The target is a bacterial YlxR domain-containing protein.

Target sequence: MNKQKGKRVRHIPQRTCVGCRQINDKRELVRVVRTPEGVQIDRTGKLAGRGAYLHALRSCWIKGLKGALANALKTQLSSQDQALLESFLAELPEESELEETS

Starting nanobody, numbered sequentially along the chain: DVQLVESGGGLVQAGGSLRLSCAASGFTVSEASMYWGRQAPGKGREWVSFILKVLGWIAYASSVKGRFTISRDNAKNTLYLQMNNLKPEDTALYYCAKGDGTVGSWTASWGQGTQVTVSS

All structures and mutation effects described here are computational predictions, not measurements.

Q: Round 1 takes the starting nanobody as the baseline and makes L52N in CDR2 and W106L in CDR3. What happens?

A: Predicted affinity is far lower, and the baseline stays. Binder Leu52 lies against target Phe88 and Glu91, and binder Trp106 against target Pro93. The variant cannot be placed reliably on the target. Losing nonpolar surface is a plausible cause, though either mutation could be responsible.

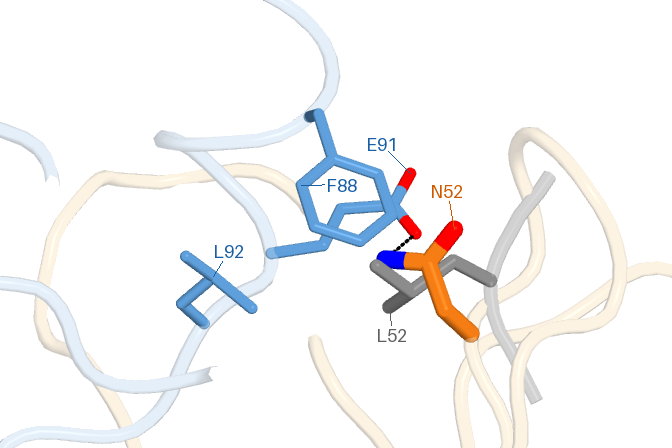
L52N is shown near target Phe88, Glu91 and Leu92, with the old side chain gray, the new one orange and target residues blue. Only one of the repeated predictions is pictured each time, with dashes for its possible hydrogen bonds; only those that persist from model to model count as bonds in the text.

Q: Round 2 tries V54Q in CDR2 and W106Y in CDR3. How does the pair fare?

A: It is predicted to be neutral and is not kept. Binder Val54 touches target Ser87 and Phe88, whereas glutamine keeps only Phe88. Tyrosine at binder position 106 rests on target Pro93 as tryptophan does, which suggests that a smaller aromatic ring can serve there.

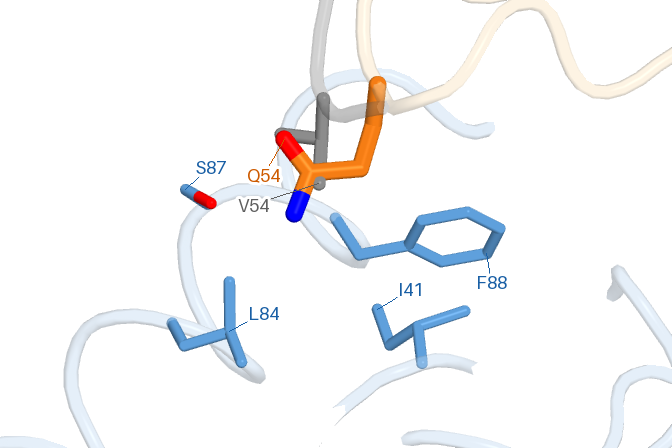
V54Q is shown with target Ile41, Leu84, Ser87 and Phe88.

Q: In round 3, what does T102I in CDR3 do?

A: Computed binding goes up, and Ile102 joins the baseline. Both threonine and isoleucine only graze target Ala90, so the local contacts do not explain the gain. New contacts appear elsewhere, with binder Tyr35, Arg45 and Phe50 meeting target Pro93, Leu98 and Ala56, respectively. The nanobody may settle a little differently.

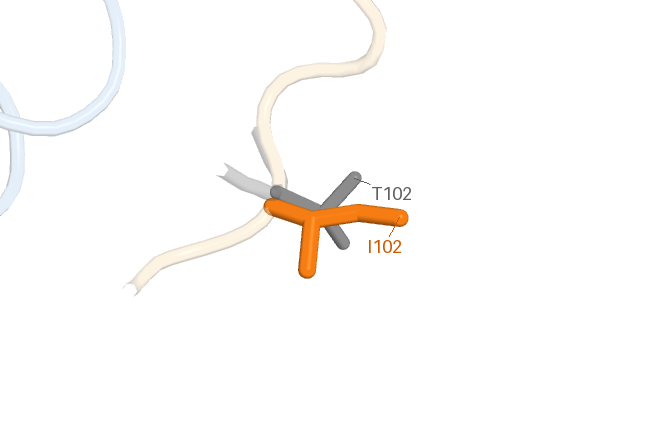
T102I is shown with no target residue close enough to draw.

Q: Round 4 combines Y35S in CDR1 with A108K in CDR3. Which way does the prediction move?

A: The pair is expected to hurt and is dropped. Binder Tyr35 hydrogen-bonds to the backbone of target Glu91 and leans on Pro93. Serine makes no lasting contact, probably because it is too short, and the binder shifts. Binder position 108 has no steady contact before or after, making Y35S the likelier cause.

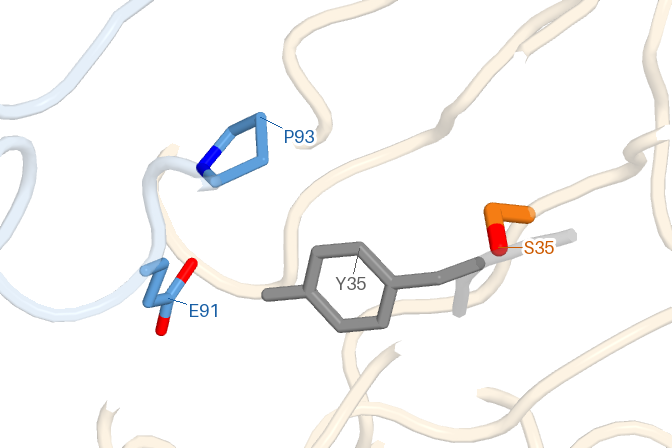
Y35S is shown with target Glu91 and Pro93.

Q: What follows from L52F and L55I, both in CDR2, in round 5?

A: A large predicted loss follows, leaving the baseline unchanged. Binder Leu52 sits against target Phe88 and Glu91, and binder Leu55 against target Ile41 and Arg43. The variant has no dependable modelled position. Both replacements are still hydrophobic, so shape probably matters at one or both sites.

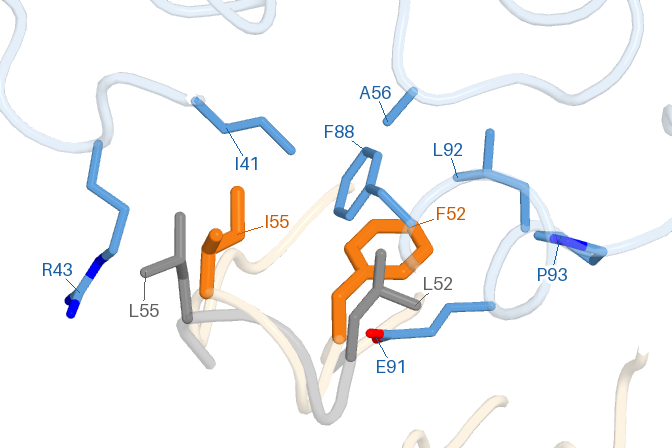
L52F and L55I are shown with target residues including Ile41, Arg43, Phe88 and Glu91.

Q: Round 6 makes V54W and A59D in CDR2 and S109R in CDR3. What is the effect?

A: Predicted affinity is about the same, so none is adopted. At binder position 54, tryptophan keeps valine's packing against target Phe88 and Glu91, adds Leu84 and Ser87, and hydrogen-bonds to the Ser87 backbone. The other mutated sites make little or no contact. Binder Trp57 loses target Phe88, however, which may offset the additions.

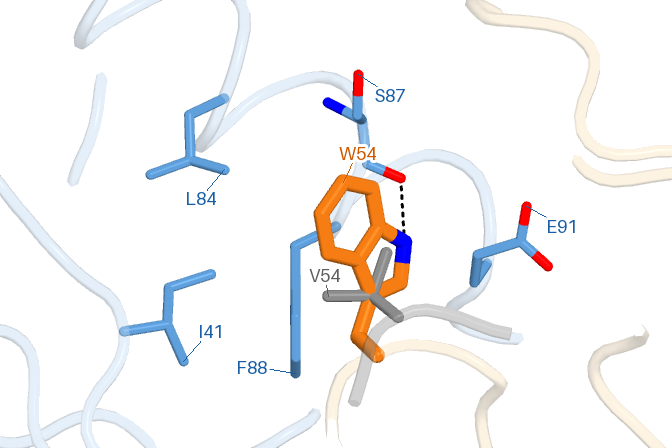
V54W is shown with target Ile41, Leu84, Ser87, Phe88 and Glu91.

Q: Round 7 introduces G56N and W57Y in CDR2 and G104S in CDR3. How does this compare?

A: The set is predicted to be beneficial, and all three enter the baseline. Binder Trp57 contacts target Val30 and Phe88, while tyrosine reaches Ile41 and Arg43 as well. Binder Asn56 makes no stable contact, and Ser104 only brushes target Arg58, to which glycine had a backbone hydrogen bond. A better fit of the smaller ring is plausible, but W57Y is not tested alone.

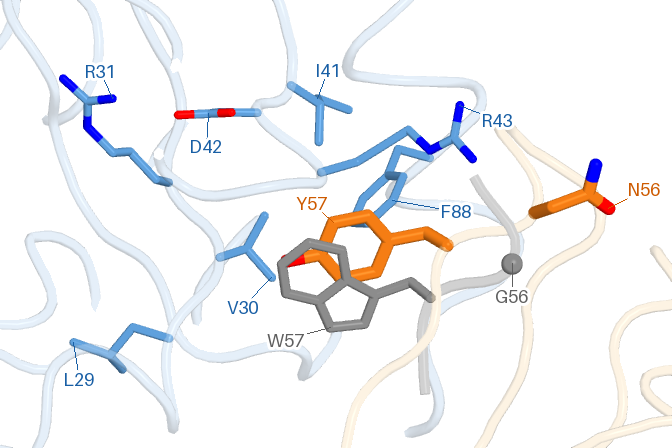
W57Y and G56N are shown with target residues including Val30, Ile41, Arg43 and Phe88.

Q: In round 8, what comes of Y35T in CDR1, V54R in CDR2 and S105D in CDR3?

A: Computed binding goes down sharply, and the baseline holds. No trustworthy complex emerges. Threonine probably cannot reach the target Glu91 backbone as binder Tyr35 does, and arginine puts a charge where binder Val54 meets target Ser87, Phe88 and Glu91. Binder Ser105 is only marginally in contact with target Arg58. The three effects cannot be separated.

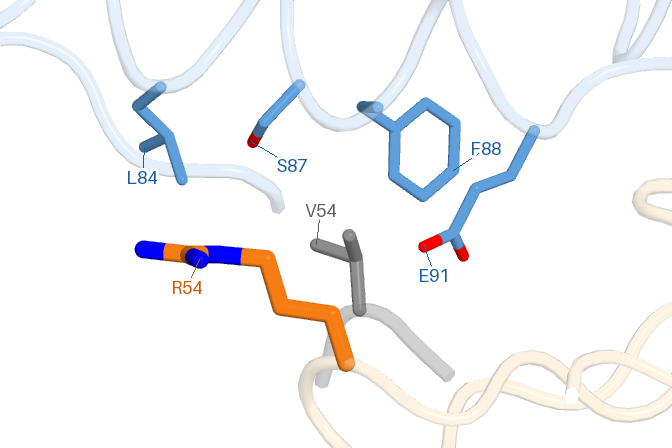
V54R is shown with target Leu84, Ser87, Phe88 and Glu91, with the variant laid onto the baseline's pose.

Q: Round 9 pairs F50Y with V54L in CDR2. What is predicted?

A: Predicted affinity is higher, and both mutations are carried forward. Binder Phe50 lies against target Ala56, Leu92 and Pro93. Tyrosine keeps Pro93 and, with its added hydroxyl, can hydrogen-bond to the Ala56 backbone. The longer leucine at binder position 54 extends along the target helix to Leu84. Binder Ile102 also gains a backbone hydrogen bond to target Arg58. This round alone cannot divide the credit.

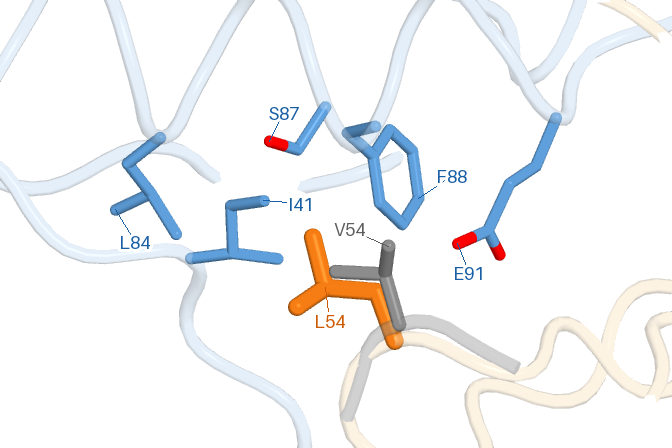
V54L is shown with target Ile41, Leu84, Ser87, Phe88 and Glu91.

Q: Round 10 makes Y50F in CDR2 by itself. What results?

A: The mutation is predicted to be strongly deleterious, so Tyr50 stays. Phenylalanine touches target Leu92 and Pro93 but cannot hydrogen-bond to Ala56. The backbone bonds from binder Ile102 and Val103 to target Arg58 also disappear. Because only a hydroxyl is removed, that group appears to be an anchor that also helps seat CDR3.

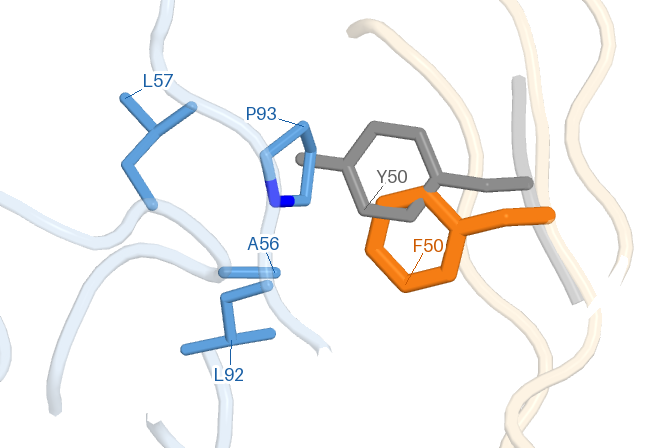
Y50F is shown with target Ala56, Leu57, Leu92 and Pro93.

Q: How do L54Q in CDR2 and G101S in CDR3 perform in round 11?

A: They give a predicted loss and are set aside. Glutamine at binder position 54 hydrogen-bonds to target Ser87 and keeps Phe88, but gives up leucine's contact with Leu84. Binder position 101 loses a faint contact with target Ala90. Glutamine seemed comparable to valine in round 2, so the cost may lie in leucine's extra nonpolar reach or in G101S.

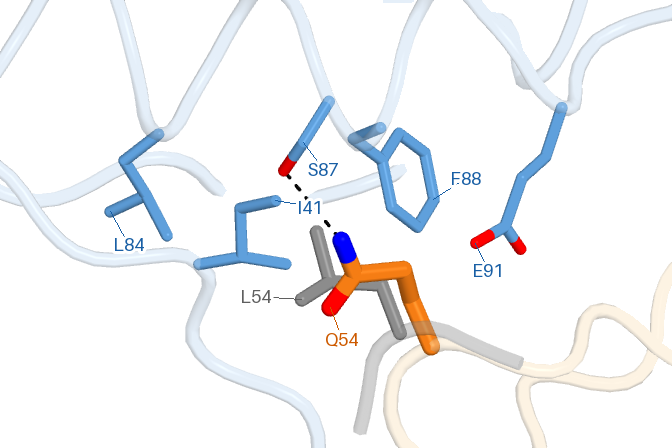
L54Q is shown with target Ile41, Leu84, Ser87, Phe88 and Glu91.

Q: Round 12 tests L54K and Y57A in CDR2 with I102F in CDR3. What happens?

A: Predicted affinity is much lower, and nothing is kept. Binder Tyr57 spans target Val30, Ile41, Arg43 and Phe88, whereas alanine only skims the surface. The binder shifts, its Lys54 lacks leucine's contacts with target Leu84 and Ser87, and its Phe102 lacks the backbone bond to target Arg58. Removing the tyrosine ring probably contributes, though its share is unknown.

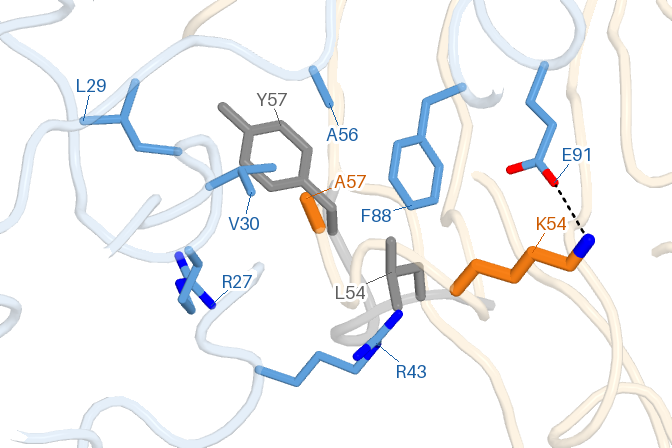
L54K and Y57A are shown with target residues including Val30, Arg43, Phe88 and Glu91, with the old binder laid onto the new pose.

Q: Round 13 brings Y35N in CDR1 together with N56Q and Y57N in CDR2. What is the outcome?

A: These are expected to hurt badly, and the baseline remains. The variant finds no convincing placement. Binder Asn56 hardly meets target Arg43, so the tyrosines are the likelier explanation. Short, polar asparagine seems ill suited both to reaching the target Glu91 backbone from position 35 and to covering the target patch around Val30 and Phe88 from position 57.

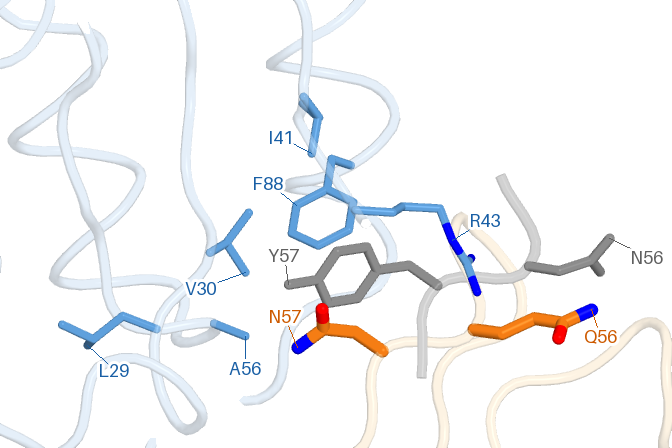
Y57N and N56Q are shown with target residues including Val30, Ile41, Arg43 and Phe88.

Q: In round 14, what do Y50F and L55G in CDR2 and I102T in CDR3 do?

A: Computed binding falls steeply, and the set is discarded. The new complex is too uncertain to read. In the baseline, binder Tyr50 bonds to target Ala56, binder Leu55 covers target Ile41 and Arg43, and the binder Ile102 backbone bonds to target Arg58. Y50F alone is very costly in round 10, so it could account for much of this result.

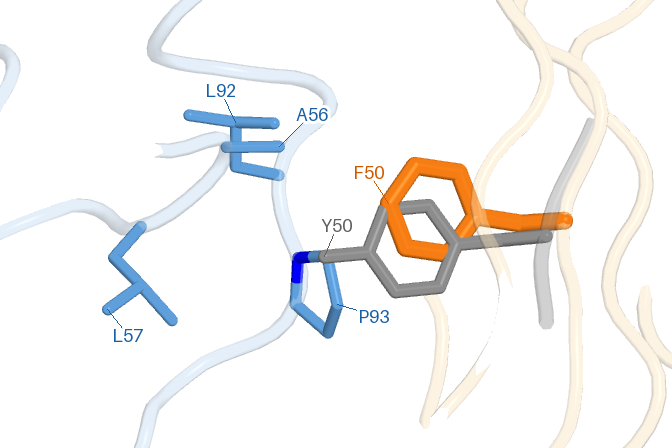
Y50F is shown with target Ala56, Leu57, Leu92 and Pro93.

Q: Round 15 makes Y50N and L52F in CDR2 and G101V in CDR3. How does it compare?

A: The predicted loss is large, so the baseline stands. At binder position 50, asparagine loses tyrosine's hold on target Ala56 and Pro93, and the CDR3 backbone bonds to target Arg58 vanish. Binder Phe52 keeps leucine's contacts and adds target Leu92, while binder position 101 still only grazes target Ala90. The resemblance to round 10 suggests that a polar group at position 50 needs tyrosine's reach.

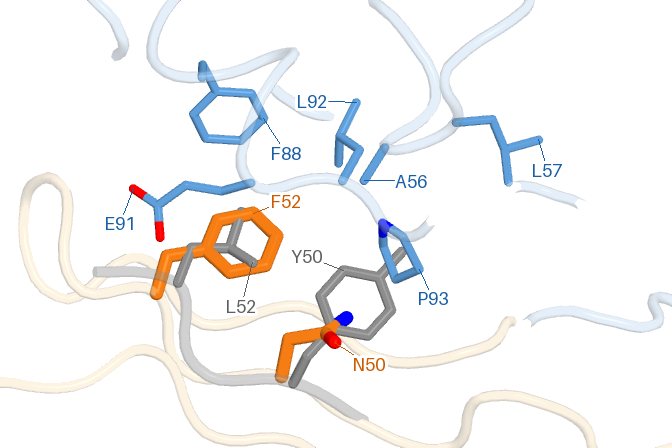
L52F and Y50N are shown with target residues including Ala56, Phe88, Glu91, Leu92 and Pro93.

Q: What does L55W in CDR2 do in round 16?

A: It is predicted to be highly deleterious, and Leu55 is retained. Tryptophan still contacts target Ile41 and Arg43 and adds Phe88, but the backbone hydrogen bond to Arg43 is lost. Binder Lys53 trades its backbone bond to target Glu91 for a salt bridge, and binder Leu54 leaves target Leu84 and Ser87. The bulky ring seems to displace its neighbours in the loop.

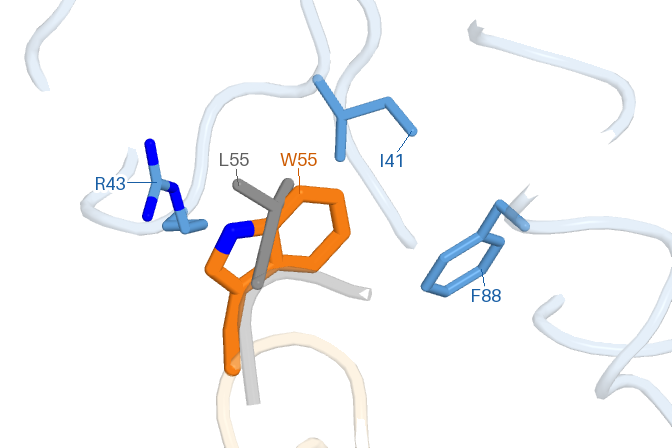
L55W is shown with target Ile41, Arg43 and Phe88.

Q: Round 17 combines L55G and N56D in CDR2 with I102T in CDR3. What is the effect?

A: Predicted affinity is far lower, and the baseline is kept. Binder Gly55 preserves the backbone bond to target Arg43 but has no side chain to lay against it or Ile41. Binder Tyr57 also loses target Ile41. The contacts of binder positions 56 and 102 are essentially unchanged, which points to the missing leucine without proving it responsible.

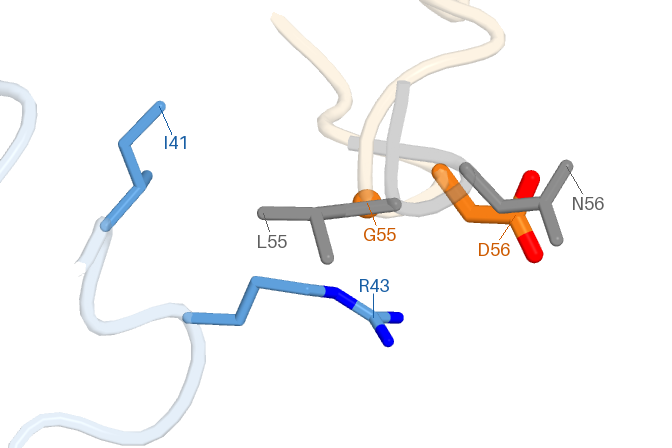
L55G and N56D are shown with target Ile41 and Arg43.

The best design overall is the baseline from round 9. It carries F50Y, V54L, G56N, W57Y, T102I and G104S, and its predicted affinity is far higher than that of the starting nanobody.

Final sequence: DVQLVESGGGLVQAGGSLRLSCAASGFTVSEASMYWGRQAPGKGREWVSYILKLLNYIAYASSVKGRFTISRDNAKNTLYLQMNNLKPEDTALYYCAKGDGIVSSWTASWGQGTQVTVSS

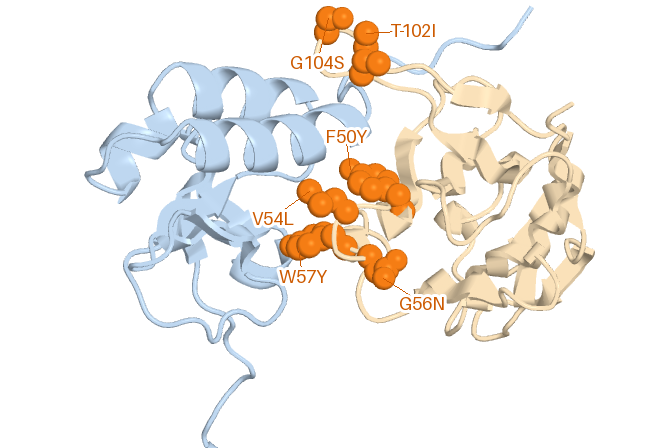
The final complex is shown with the target pale blue, the binder pale orange and the side chains that differ from the start as orange spheres.

The predictions favor a binder whose CDR2 fits closely over target Val30, Ile41, Arg43 and the helix bearing Phe88. The clearest preferences, each backed by a single mutation, are tyrosine at binder position 50, to hydrogen-bond to the target Ala56 backbone, and medium-sized, nonpolar leucine at position 55. Isoleucine is also preferred over threonine at binder position 102, for reasons the contacts leave unclear.

Evidence from combined mutations favors binder Leu52, a nonpolar residue such as leucine at position 54, and an aromatic ring at 57, with tyrosine in the best design. It also supports binder Tyr35 reaching the target Glu91 backbone and an aromatic residue at binder position 106 over target Pro93.

The predictions disfavor removing the binder's Tyr50 hydroxyl or putting tryptophan at position 55. Variants that shorten the side chain at 35, 55 or 57, replace Leu52, or place a positive charge at 54 also fare poorly, although always alongside other mutations. Extra contacts from a larger side chain are not expected to help when neighbouring residues lose theirs.